The target was a 2Fe-2S ferredoxin-type domain-containing protein from Acidobacteriota. Its site combined an exposed strand edge with a neighboring, alanine-rich helical surface, and the binder was a 124-residue nanobody. All structures and changes in binding described here were computed, and none was confirmed by experiment.

Target sequence: MSRVKVHFLAEDLLVEAPIGTPLADIATAAGADLTFGCRSGSCGTCRVRLAGEPGACSPPTAEERDYLAGLQAPPEERLACQVRVLGDLTVDALGV

Starting nanobody sequence: DVQLVESGGGLVQPGGSLRLSCAASGRTLDDDTSGWFRQAPGKEREFIGAIHDMFFVLYYAVSEKGRFTISRDNSKNTLYLQMNSLRPEDTAVYYCAASDSNKHRIRKPKGAYWGQGTLVTVSS

Folding the sequences together gives this model.
Amino acid sequence: MSRVKVHFLAEDLLVEAPIGTPLADIATAAGADLTFGCRSGSCGTCRVRLAGEPGACSPPTAEERDYLAGLQAPPEERLACQVRVLGDLTVDALGV
Amino acid sequence: DVQLVESGGGLVQPGGSLRLSCAASGRTLDDDTSGWFRQAPGKEREFIGAIHDMFFVLYYAVSEKGRFTISRDNSKNTLYLQMNSLRPEDTAVYYCAASDSNKHRIRKPKGAYWGQGTLVTVSS
């Protein structure tokens, strides 16, 4: 019942997972082409563009906020390693 | 050391439904990623969908658009594929596959175990 659907655009995959599952874990399980250099939110290799309803993603972590602010990233961009999925999302990987 | 046996294929009319089964022996499926592929004559084998047991994650190729549903009954060590609204282009040999490790992606299988396949023919 409490499951979310994540659509990986580049891979053309739809993944269902329990609500609150880390996006990095969903991507790894599905074999999505995301790169995770540090998983701490400091290296930017997992930068993605996300689309979904408000509240579909966990709030940015402090390290993520600092990193993305330094790049003046648009609000729809997140570091996938710092995201828990709380609602349905579409994911567009920006690569490294 | 793992054997996968598909069953449930056959001839069905367009718009019909089939449920395929994949019975596993030698290893439990609940430790592995397991899923379904198909290969139509003259085409490359294509991914349908899979279950990743570690996170209980279900994933599908988006092109199926909800017509196909994958499930697993761990008490029977059996993977299922429910196919609805079948079309002639769904005609193919359907294979189940399981990875021997949670690290291996079943969508691009390396080291996967495969069944022998079950033929599904959709024809009016």
């Amino acid at each position: 019942m409490s499951r979310v659907k994540v659509h990986f655009l580049a891979e053309d995959l739809l993944v269902e997972a329990p609500i609150g599952t880390p996006l990095a874990d969903i991507a790894t399980a599905a074999g999505a082409d995301l790169t995770f250099g540090c998983r701490s939110g400091s290296c930017g290799t997992c930068r993605v563009r996300l689309a979904g309803e408000p509240g579909a993603c966990s709030p940015p972590t402090a390290e993520e906020r600092d990193y993305l602010a330094g790049l003046q990233a648009p609000p729809e961009e997140r570091l996938a390693c710092q995201v828990r999925v709380l609602g349905d999302l579409t994911v567009d990987a920006l690569g490294v | 050391d793992v054997q996968l046996v598909e069953s449930g294929g056959g001839l069905v009319q367009p718009g019909g439904s089939l449920r395929l089964s994949c019975a596993a022996s030698g290893r439990t499926l609940d430790d592995d990623t397991s899923g379904w592929f198909r290969q139509a004559p003259g085409k490359e084998r294509e991914f349908i969908g899979a279950i990743h047991d570690m996170f209980f994650v279900l994933y599908y190729a988006v092109s199926e658009k909800g017509r196909f549903t994958i499930s697993r009954d761990n008490s029977k060590n059996t993977l299922y594929l429910q196919m609805n609204s079948l079309r002639p282009e769904d005609t193919a040999v359907y294979y189940c596959a399981a990875s021997d490790s949670n690290k291996h992606r079943i969508r691009k299988p390396k080291g996967a175990y495969w069944g022998q396949g079950t033929l599904v023919t959709v024809s009016s």

Residues were numbered sequentially along each chain, without an antibody numbering scheme. In the starting model, binder Leu58, Tyr60 and Val62 formed backbone hydrogen bonds with target Glu16, Leu14 and Asp12, while other residues of the CDR2 and CDR3 loops reached the helical surface. Each mutant was built on and compared with the parent sequence, the best design up to that point, which was replaced only where stated.

## Mutant 1: position 55

Leucine in place of Phe55 rendered the binder neither more nor less potent in predicted binding. Both side chains rested against target Asp25, so this CDR2 contact did not require an aromatic ring. Elsewhere, binder Val62 lost contact with target His7.

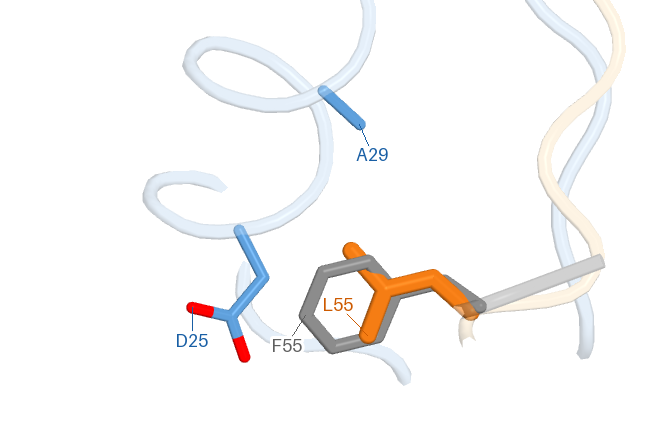
Leucine (orange) in place of binder Phe55 (gray), with target Asp25 and Ala29 in blue. Throughout, dashed lines are the polar contacts of just the one model drawn; the text counts only contacts that most of the models share.

## Mutant 2: position 58

The binding prediction for isoleucine in place of Leu58 was essentially no change. The hydrogen bond to target Glu16 persisted, as suits an interaction between backbones. Binder Val62 and Arg107 lost their packing against target His7 and Glu11, respectively, at no evident cost.

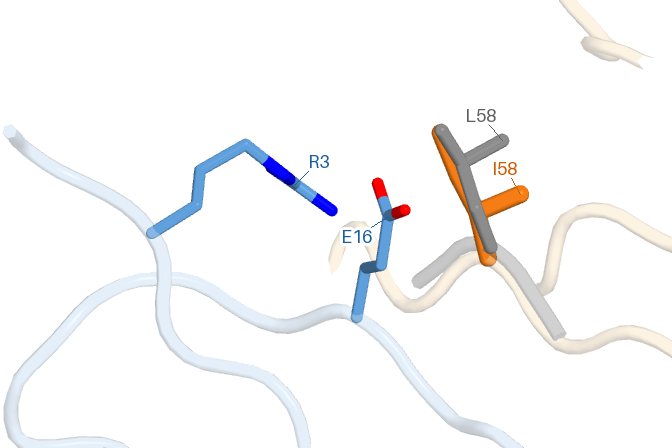
Isoleucine in place of Leu58, with target Arg3 and Glu16.

## Mutant 3: position 55

Asparagine in place of Phe55 left modelled binding about the same. The small polar side chain gave up target Asp25 and only grazed target Arg3, suggesting that the phenylalanine had contributed little.

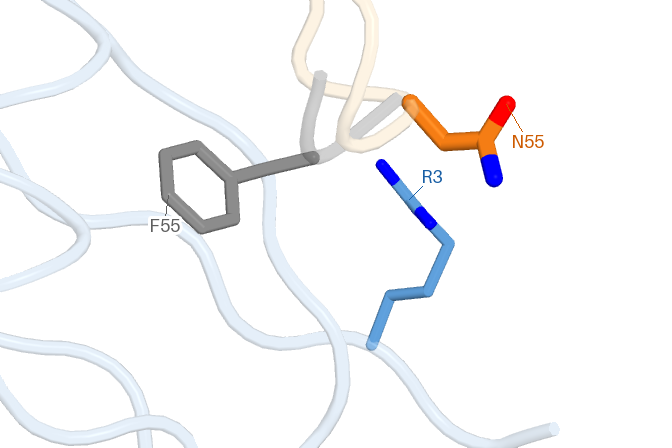
Asparagine in place of Phe55, with target Arg3 and the old binder superimposed on the new pose.

## Mutant 4: positions 57 and 58

Two CDR2 substitutions, alanine in place of Val57 and isoleucine in place of Leu58, strengthened predicted binding. Valine had only brushed target Arg3, Val15, Glu16 and Ala17, whereas alanine settled against Ala17. Ile58 kept the backbone bond to target Glu16. Binder Tyr59 gained a hydrogen bond to the backbone of target Ile26, although binder Val62 left target His7.

Because Ile58 alone had been neutral, alanine was the likelier cause, perhaps letting the loop seat more closely. This mutant became the parent sequence.

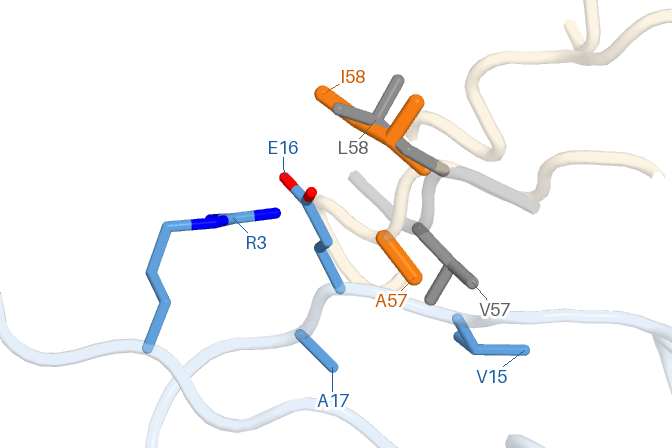
Alanine in place of Val57 and isoleucine in place of Leu58, with target Arg3, Val15, Glu16 and Ala17.

## Mutant 5: positions 55 and 59

Tyrosine in place of Phe55 with tryptophan in place of Tyr59 made the binder far less potent in the prediction. No reliable pose emerged, so new contacts could not be assigned. In the parent sequence, Phe55 met target Asp25, and Tyr59 lay among target Val15, Ile26, Ala29 and Ala30. Tryptophan may have been too bulky there, but either substitution could have been responsible.

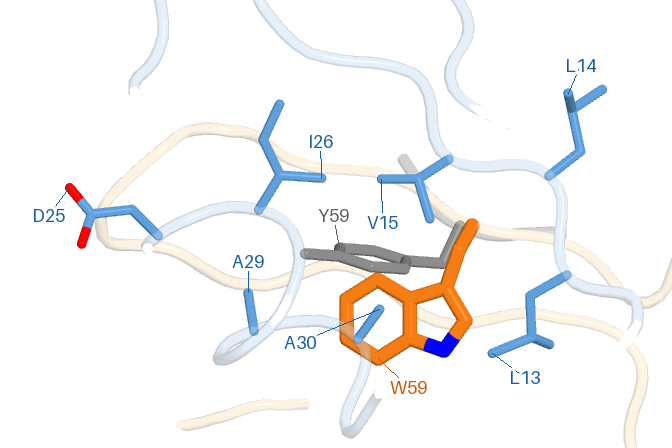
Tryptophan in place of Tyr59, with target residues including Val15, Ile26, Ala29 and Ala30.

## Mutant 6: position 55

For leucine in place of Phe55, the computed result was a gain in binding, and the mutant became the parent sequence. Leucine lay against target Asp25 just as phenylalanine had, so the contacts did not explain the gain. The same substitution had been neutral in mutant 1, suggesting that its value depended on the changes at positions 57 and 58.

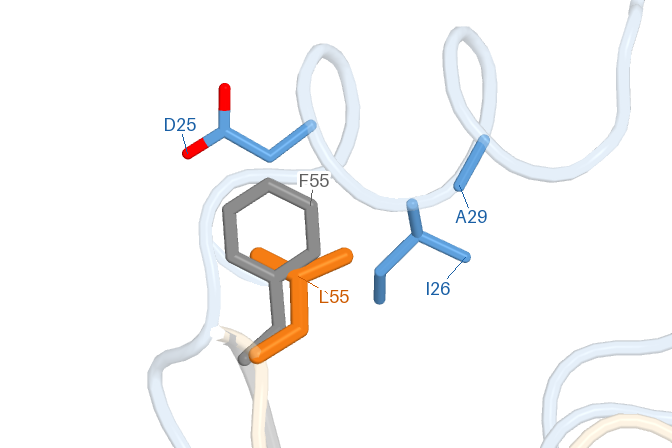
Leucine in place of Phe55, with target Asp25, Ile26 and Ala29.

## Mutant 7: position 58

Tyrosine in place of Ile58 left predicted binding essentially unchanged. It preserved the backbone bond to target Glu16 and added packing against target Arg3. Aromatic rings often pair well with arginine, but this extra contact brought no clear benefit.

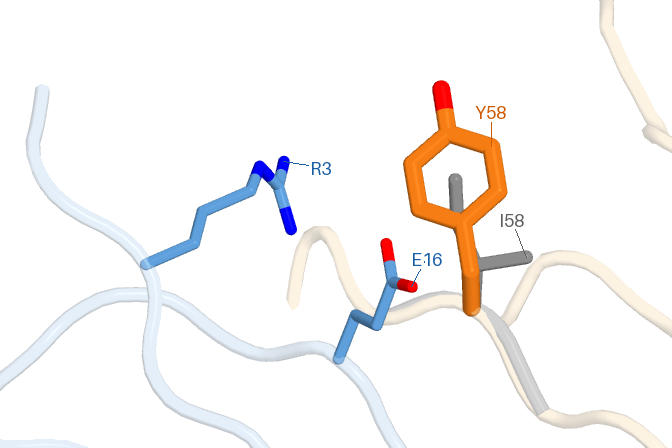
Tyrosine in place of Ile58, with target Arg3 and Glu16.

## Mutant 8: positions 55 and 56

An acidic pair in the binder, aspartate in place of both Leu55 and Phe56, weakened modelled binding. Position 55 lost target Asp25 and found no stable partner. Position 56 kept its backbone bond to target Arg3 but no longer covered target Pro18, and binder Tyr59 lost its bond to target Ile26.

New contacts from binder Tyr60 to target Glu16 and binder Arg107 to target Glu11 did not compensate. Repulsion from Asp25 and lost nonpolar packing were both plausible causes.

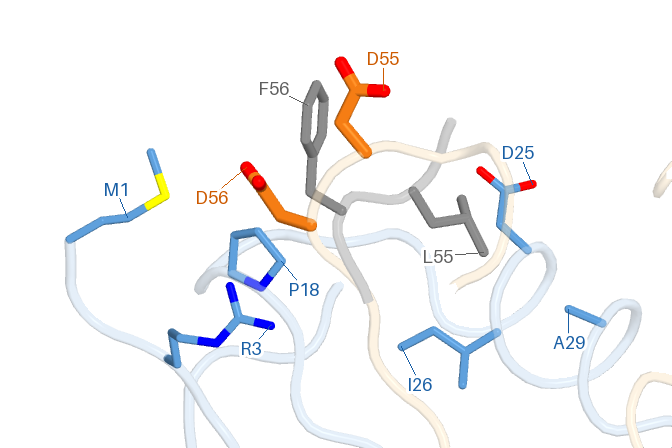
Aspartate in place of Leu55 and Phe56, with target residues including Arg3, Pro18 and Asp25.

## Mutant 9: position 104

Glycine in place of His104 made the binder neither stronger nor weaker in the prediction. This CDR3 histidine had only skimmed target Thr28 and Ala29, and glycine still skimmed Ala29, so the side chain appeared dispensable.

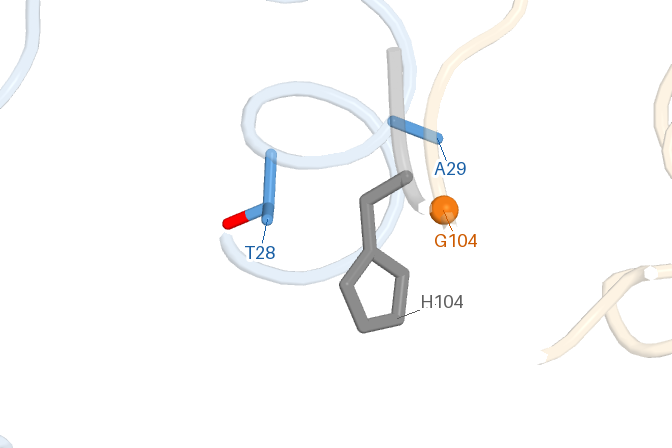
Glycine in place of His104, with target Thr28 and Ala29.

## Mutant 10: positions 104 and 106

The binding prediction for tryptophan in place of His104 with leucine in place of Ile106 was a loss. Tryptophan scarcely reached target Ala29. Leu106 contacted target Ala29 and Ala30 but lacked the backbone bond that Ile106 had made with Ala29. Binder Arg107 exchanged its bond to target Ala30 and its packing against target Glu11 for bonds to the Glu11 and Asp12 backbones. Looser anchoring to the helix may have mattered, although neither substitution was tested alone.

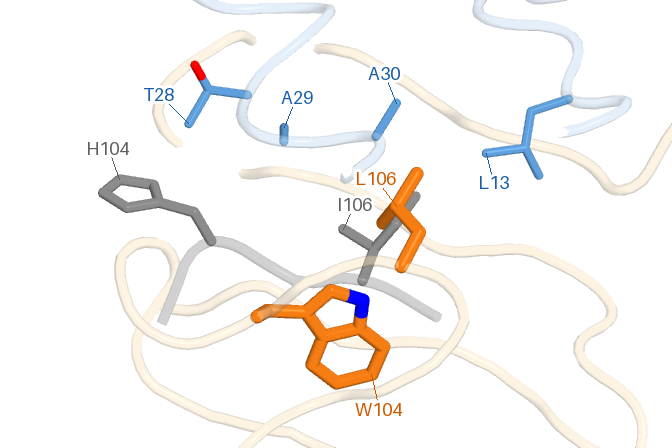
Tryptophan in place of His104 and leucine in place of Ile106, with target Leu13, Thr28, Ala29 and Ala30.

## Mutant 11: positions 53 and 58

Leucine in place of both Asp53 and Ile58 left computed binding about the same. Neither residue at position 53 engaged the target consistently, and position 58 again held target Glu16 through its backbone.

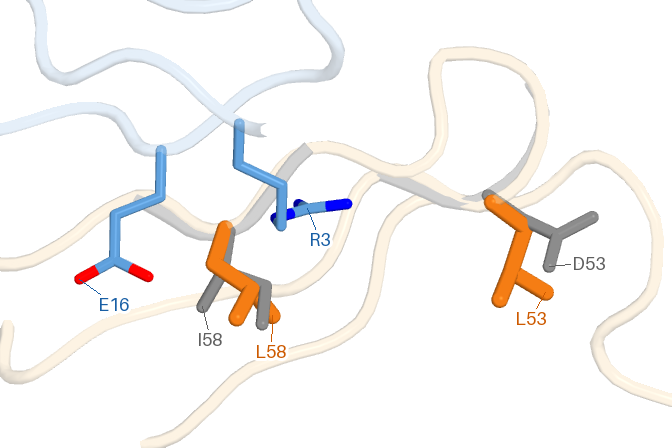
Leucine in place of Asp53 and Ile58, with target Arg3 and Glu16.

## Mutant 12: position 104

A nonpolar CDR3 substitution, isoleucine in place of His104, left predicted binding much as it was. Where histidine had made glancing contact, isoleucine packed against target Ala29 and formed a backbone bond with it. However, binder Ile106 lost its packing against Ala29, and binder Arg107 its packing against target Glu11 and Leu13, so gains and losses may have cancelled.

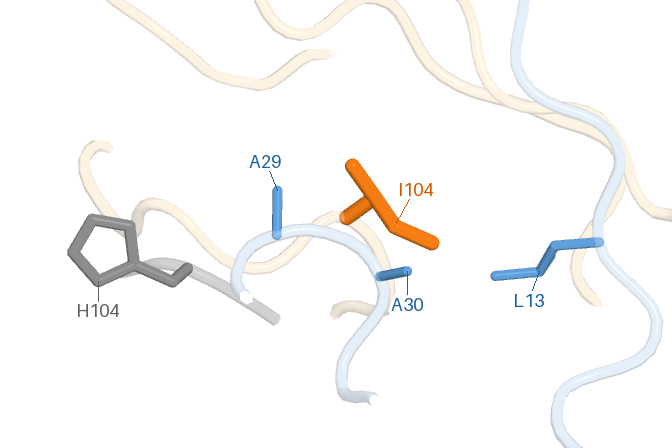
Isoleucine in place of His104, with target Leu13, Ala29 and Ala30 and the old binder superimposed on the new pose.

## Mutant 13: position 104

Arginine in place of His104 was predicted to make the binder neither more nor less potent. Like histidine, it stayed at the fringe of target Thr28 and Ala29, adding only a faint contact with target Gly31.

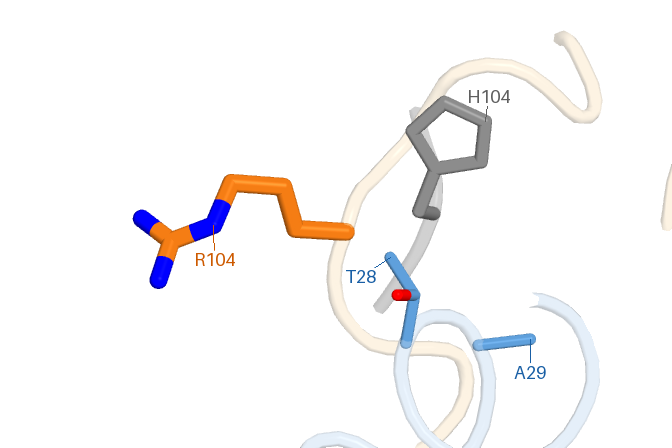
Arginine in place of His104, with target Thr28 and Ala29.

## Mutant 14: positions 104 and 105

The computed outcome for glycine in place of His104 with aspartate in place of Arg105 was a gain in binding. Position 104 remained peripheral to target Thr28 and Ala29. Arg105 had only brushed target Ala29 and Gly31, whereas the shorter aspartate sat against Gly31. Binder Arg107 gained a hydrogen bond to the backbone of target Glu11, while binder His52 left target Ala29.

Glycine alone had been neutral, which pointed to aspartate, possibly helped by its more flexible neighbor. This mutant became the parent sequence.

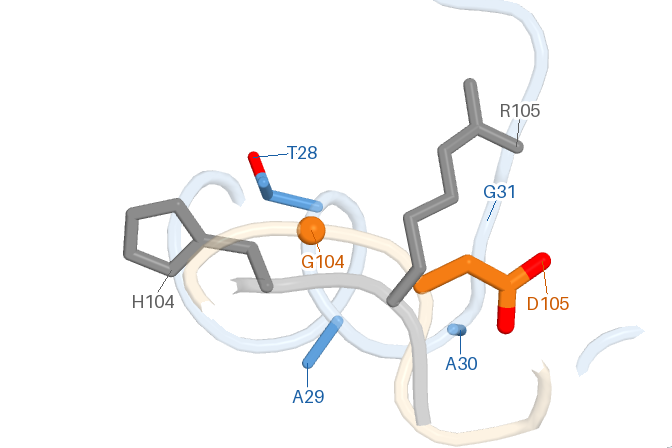
Glycine in place of His104 and aspartate in place of Arg105, with target Thr28 through Gly31.

## Mutant 15: position 57

Valine in place of Ala57 greatly weakened predicted binding. The restored valine contacted target Ala29 instead of Ala17. Binder Tyr59 lost its bond to target Ile26 and its packing against Ala29, and binder Ile106 lost its backbone bond to Ala29, although binder His52 regained contact there. This single reversion showed the importance of alanine and suggested that a branched side chain displaced both loops from their contacts on the helix.

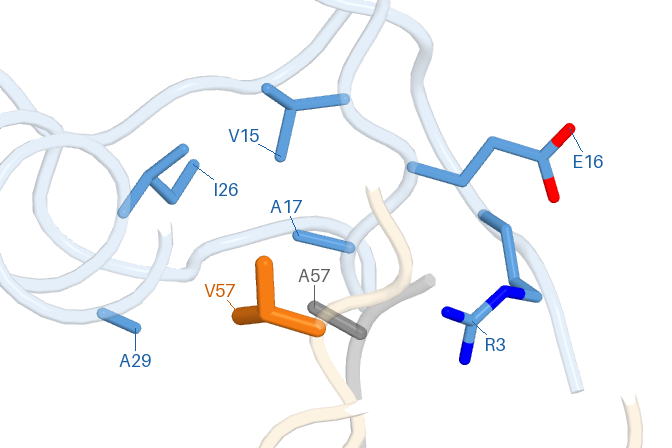
Valine in place of Ala57, with target residues including Ala17, Ile26 and Ala29.

## Mutant 16: positions 58 and 107

Substitutions in both loops, asparagine in place of Ile58 and leucine in place of Arg107, weakened modelled binding. Asn58 retained the backbone bond to target Glu16. Leu107 still touched target Leu13 but lost the packing against Glu11 and could not reproduce arginine's hydrogen bonds to the target's Glu11 and Ala30 backbones. Position 107 was thus the likelier cause, though it was not tested alone.

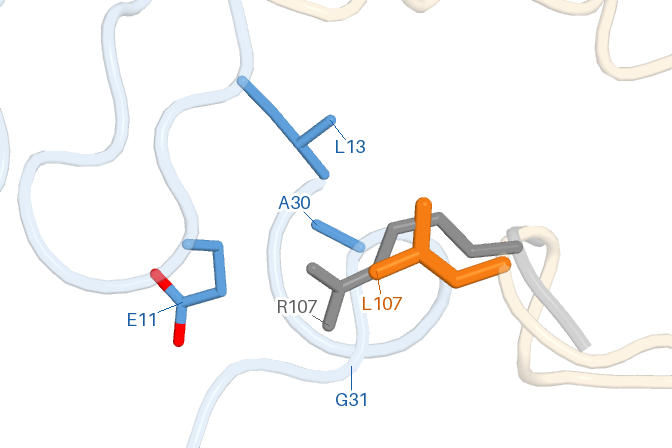
Leucine in place of Arg107, with target Glu11, Leu13, Ala30 and Gly31.

## Mutant 17: positions 55 and 105

Aspartate in place of Leu55 with glutamate in place of Asp105 rendered the binder less potent in the prediction. Glu105 maintained contact with target Gly31, while position 55 moved from target Asp25 to Thr21. As in mutant 8, binder Tyr60 gained packing against target Glu16, and binder Tyr59 lost its bond to target Ile26. The recurrence hinted that Asp55 was repelled by target Asp25, without excluding an effect of the glutamate.

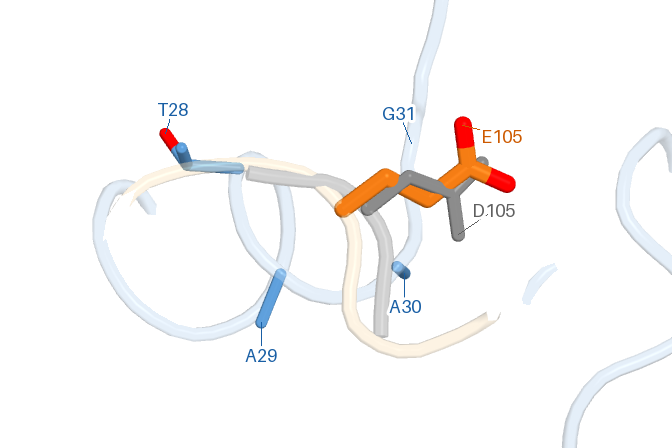
Glutamate in place of Asp105, with target Thr28 through Gly31.

## Mutant 18: position 105

The binding prediction for leucine in place of Asp105 was a loss. Leucine also rested against target Gly31, but binder Arg107 lost its bond to the backbone of target Glu11. Aspartate may therefore have acted partly within the binder, helping to orient that arginine.

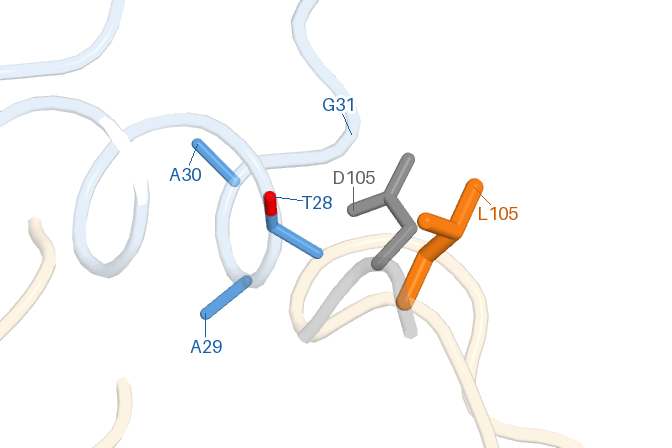
Leucine in place of Asp105, with target Thr28 through Gly31.

## Mutant 19: positions 55 and 58

Tyrosine in place of Leu55 with glutamate in place of Ile58 sharply weakened computed binding. The complex could not be modelled with confidence, leaving the fate of the contacts with target Asp25 and Glu16 unknown. Tyr55 had also been present in the similarly unresolved mutant 5, but repulsion between binder Glu58 and target Glu16 was another possible cause.

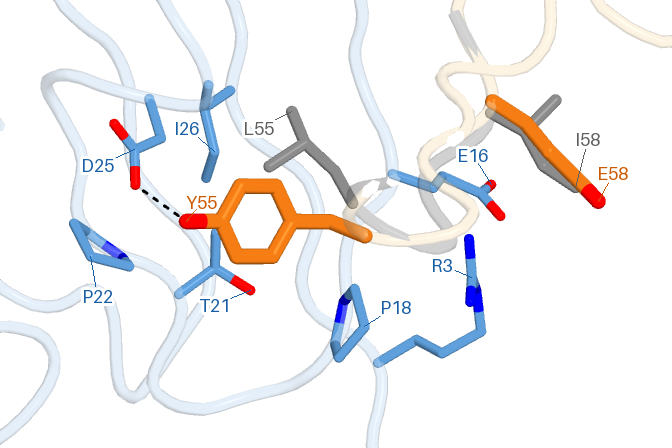
Tyrosine in place of Leu55 and glutamate in place of Ile58, with target residues including Arg3, Glu16 and Asp25.

## The resulting design

Mutant 14 was the best design overall, with a confidently modelled interface and far better predicted binding than the starting nanobody. It carried Leu55, Ala57, Ile58, Gly104 and Asp105 as its substitutions.

Final nanobody sequence: DVQLVESGGGLVQPGGSLRLSCAASGRTLDDDTSGWFRQAPGKEREFIGAIHDMLFAIYYAVSEKGRFTISRDNSKNTLYLQMNSLRPEDTAVYYCAASDSNKGDIRKPKGAYWGQGTLVTVSS

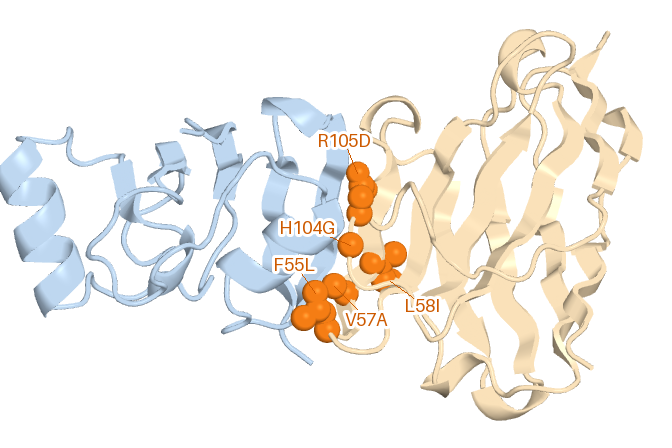
The final complex, with the target in pale blue, the binder in pale orange and side chains that differ from the start as orange spheres.

The predictions favored a binder that paired with the target's strand edge while holding the adjacent helix. The backbones of binder positions 58, 60 and 62 supplied the pairing, with leucine, isoleucine and tyrosine all tolerated at 58. Binder Phe47 and Val62 covered target Leu13, and binder Phe56 covered target Pro18. The clearest side-chain preference was for a small alanine at 57, facing target Ala17, apparently allowing binder Tyr59 both to pack against the helix and to bond to it. In that setting, leucine was preferred at 55.

In CDR3, the predictions favored aspartate at 105 beside target Gly31, Ile106 with its backbone bonded to target Ala29, and a long hydrogen-bond donor, Arg107, bridging the backbones of target Glu11 and Ala30. Binder positions 53 and 104 offered little in the variants tried.

The substitutions most clearly disfavored were valine at 57 and leucine at 105. On the weaker evidence of paired substitutions, the predictions also argued against aspartate or tyrosine at 55, acidic residues at 56 or 58, tryptophan at 59, and changes at 106 or 107 that gave up hydrogen bonds to the target's backbone.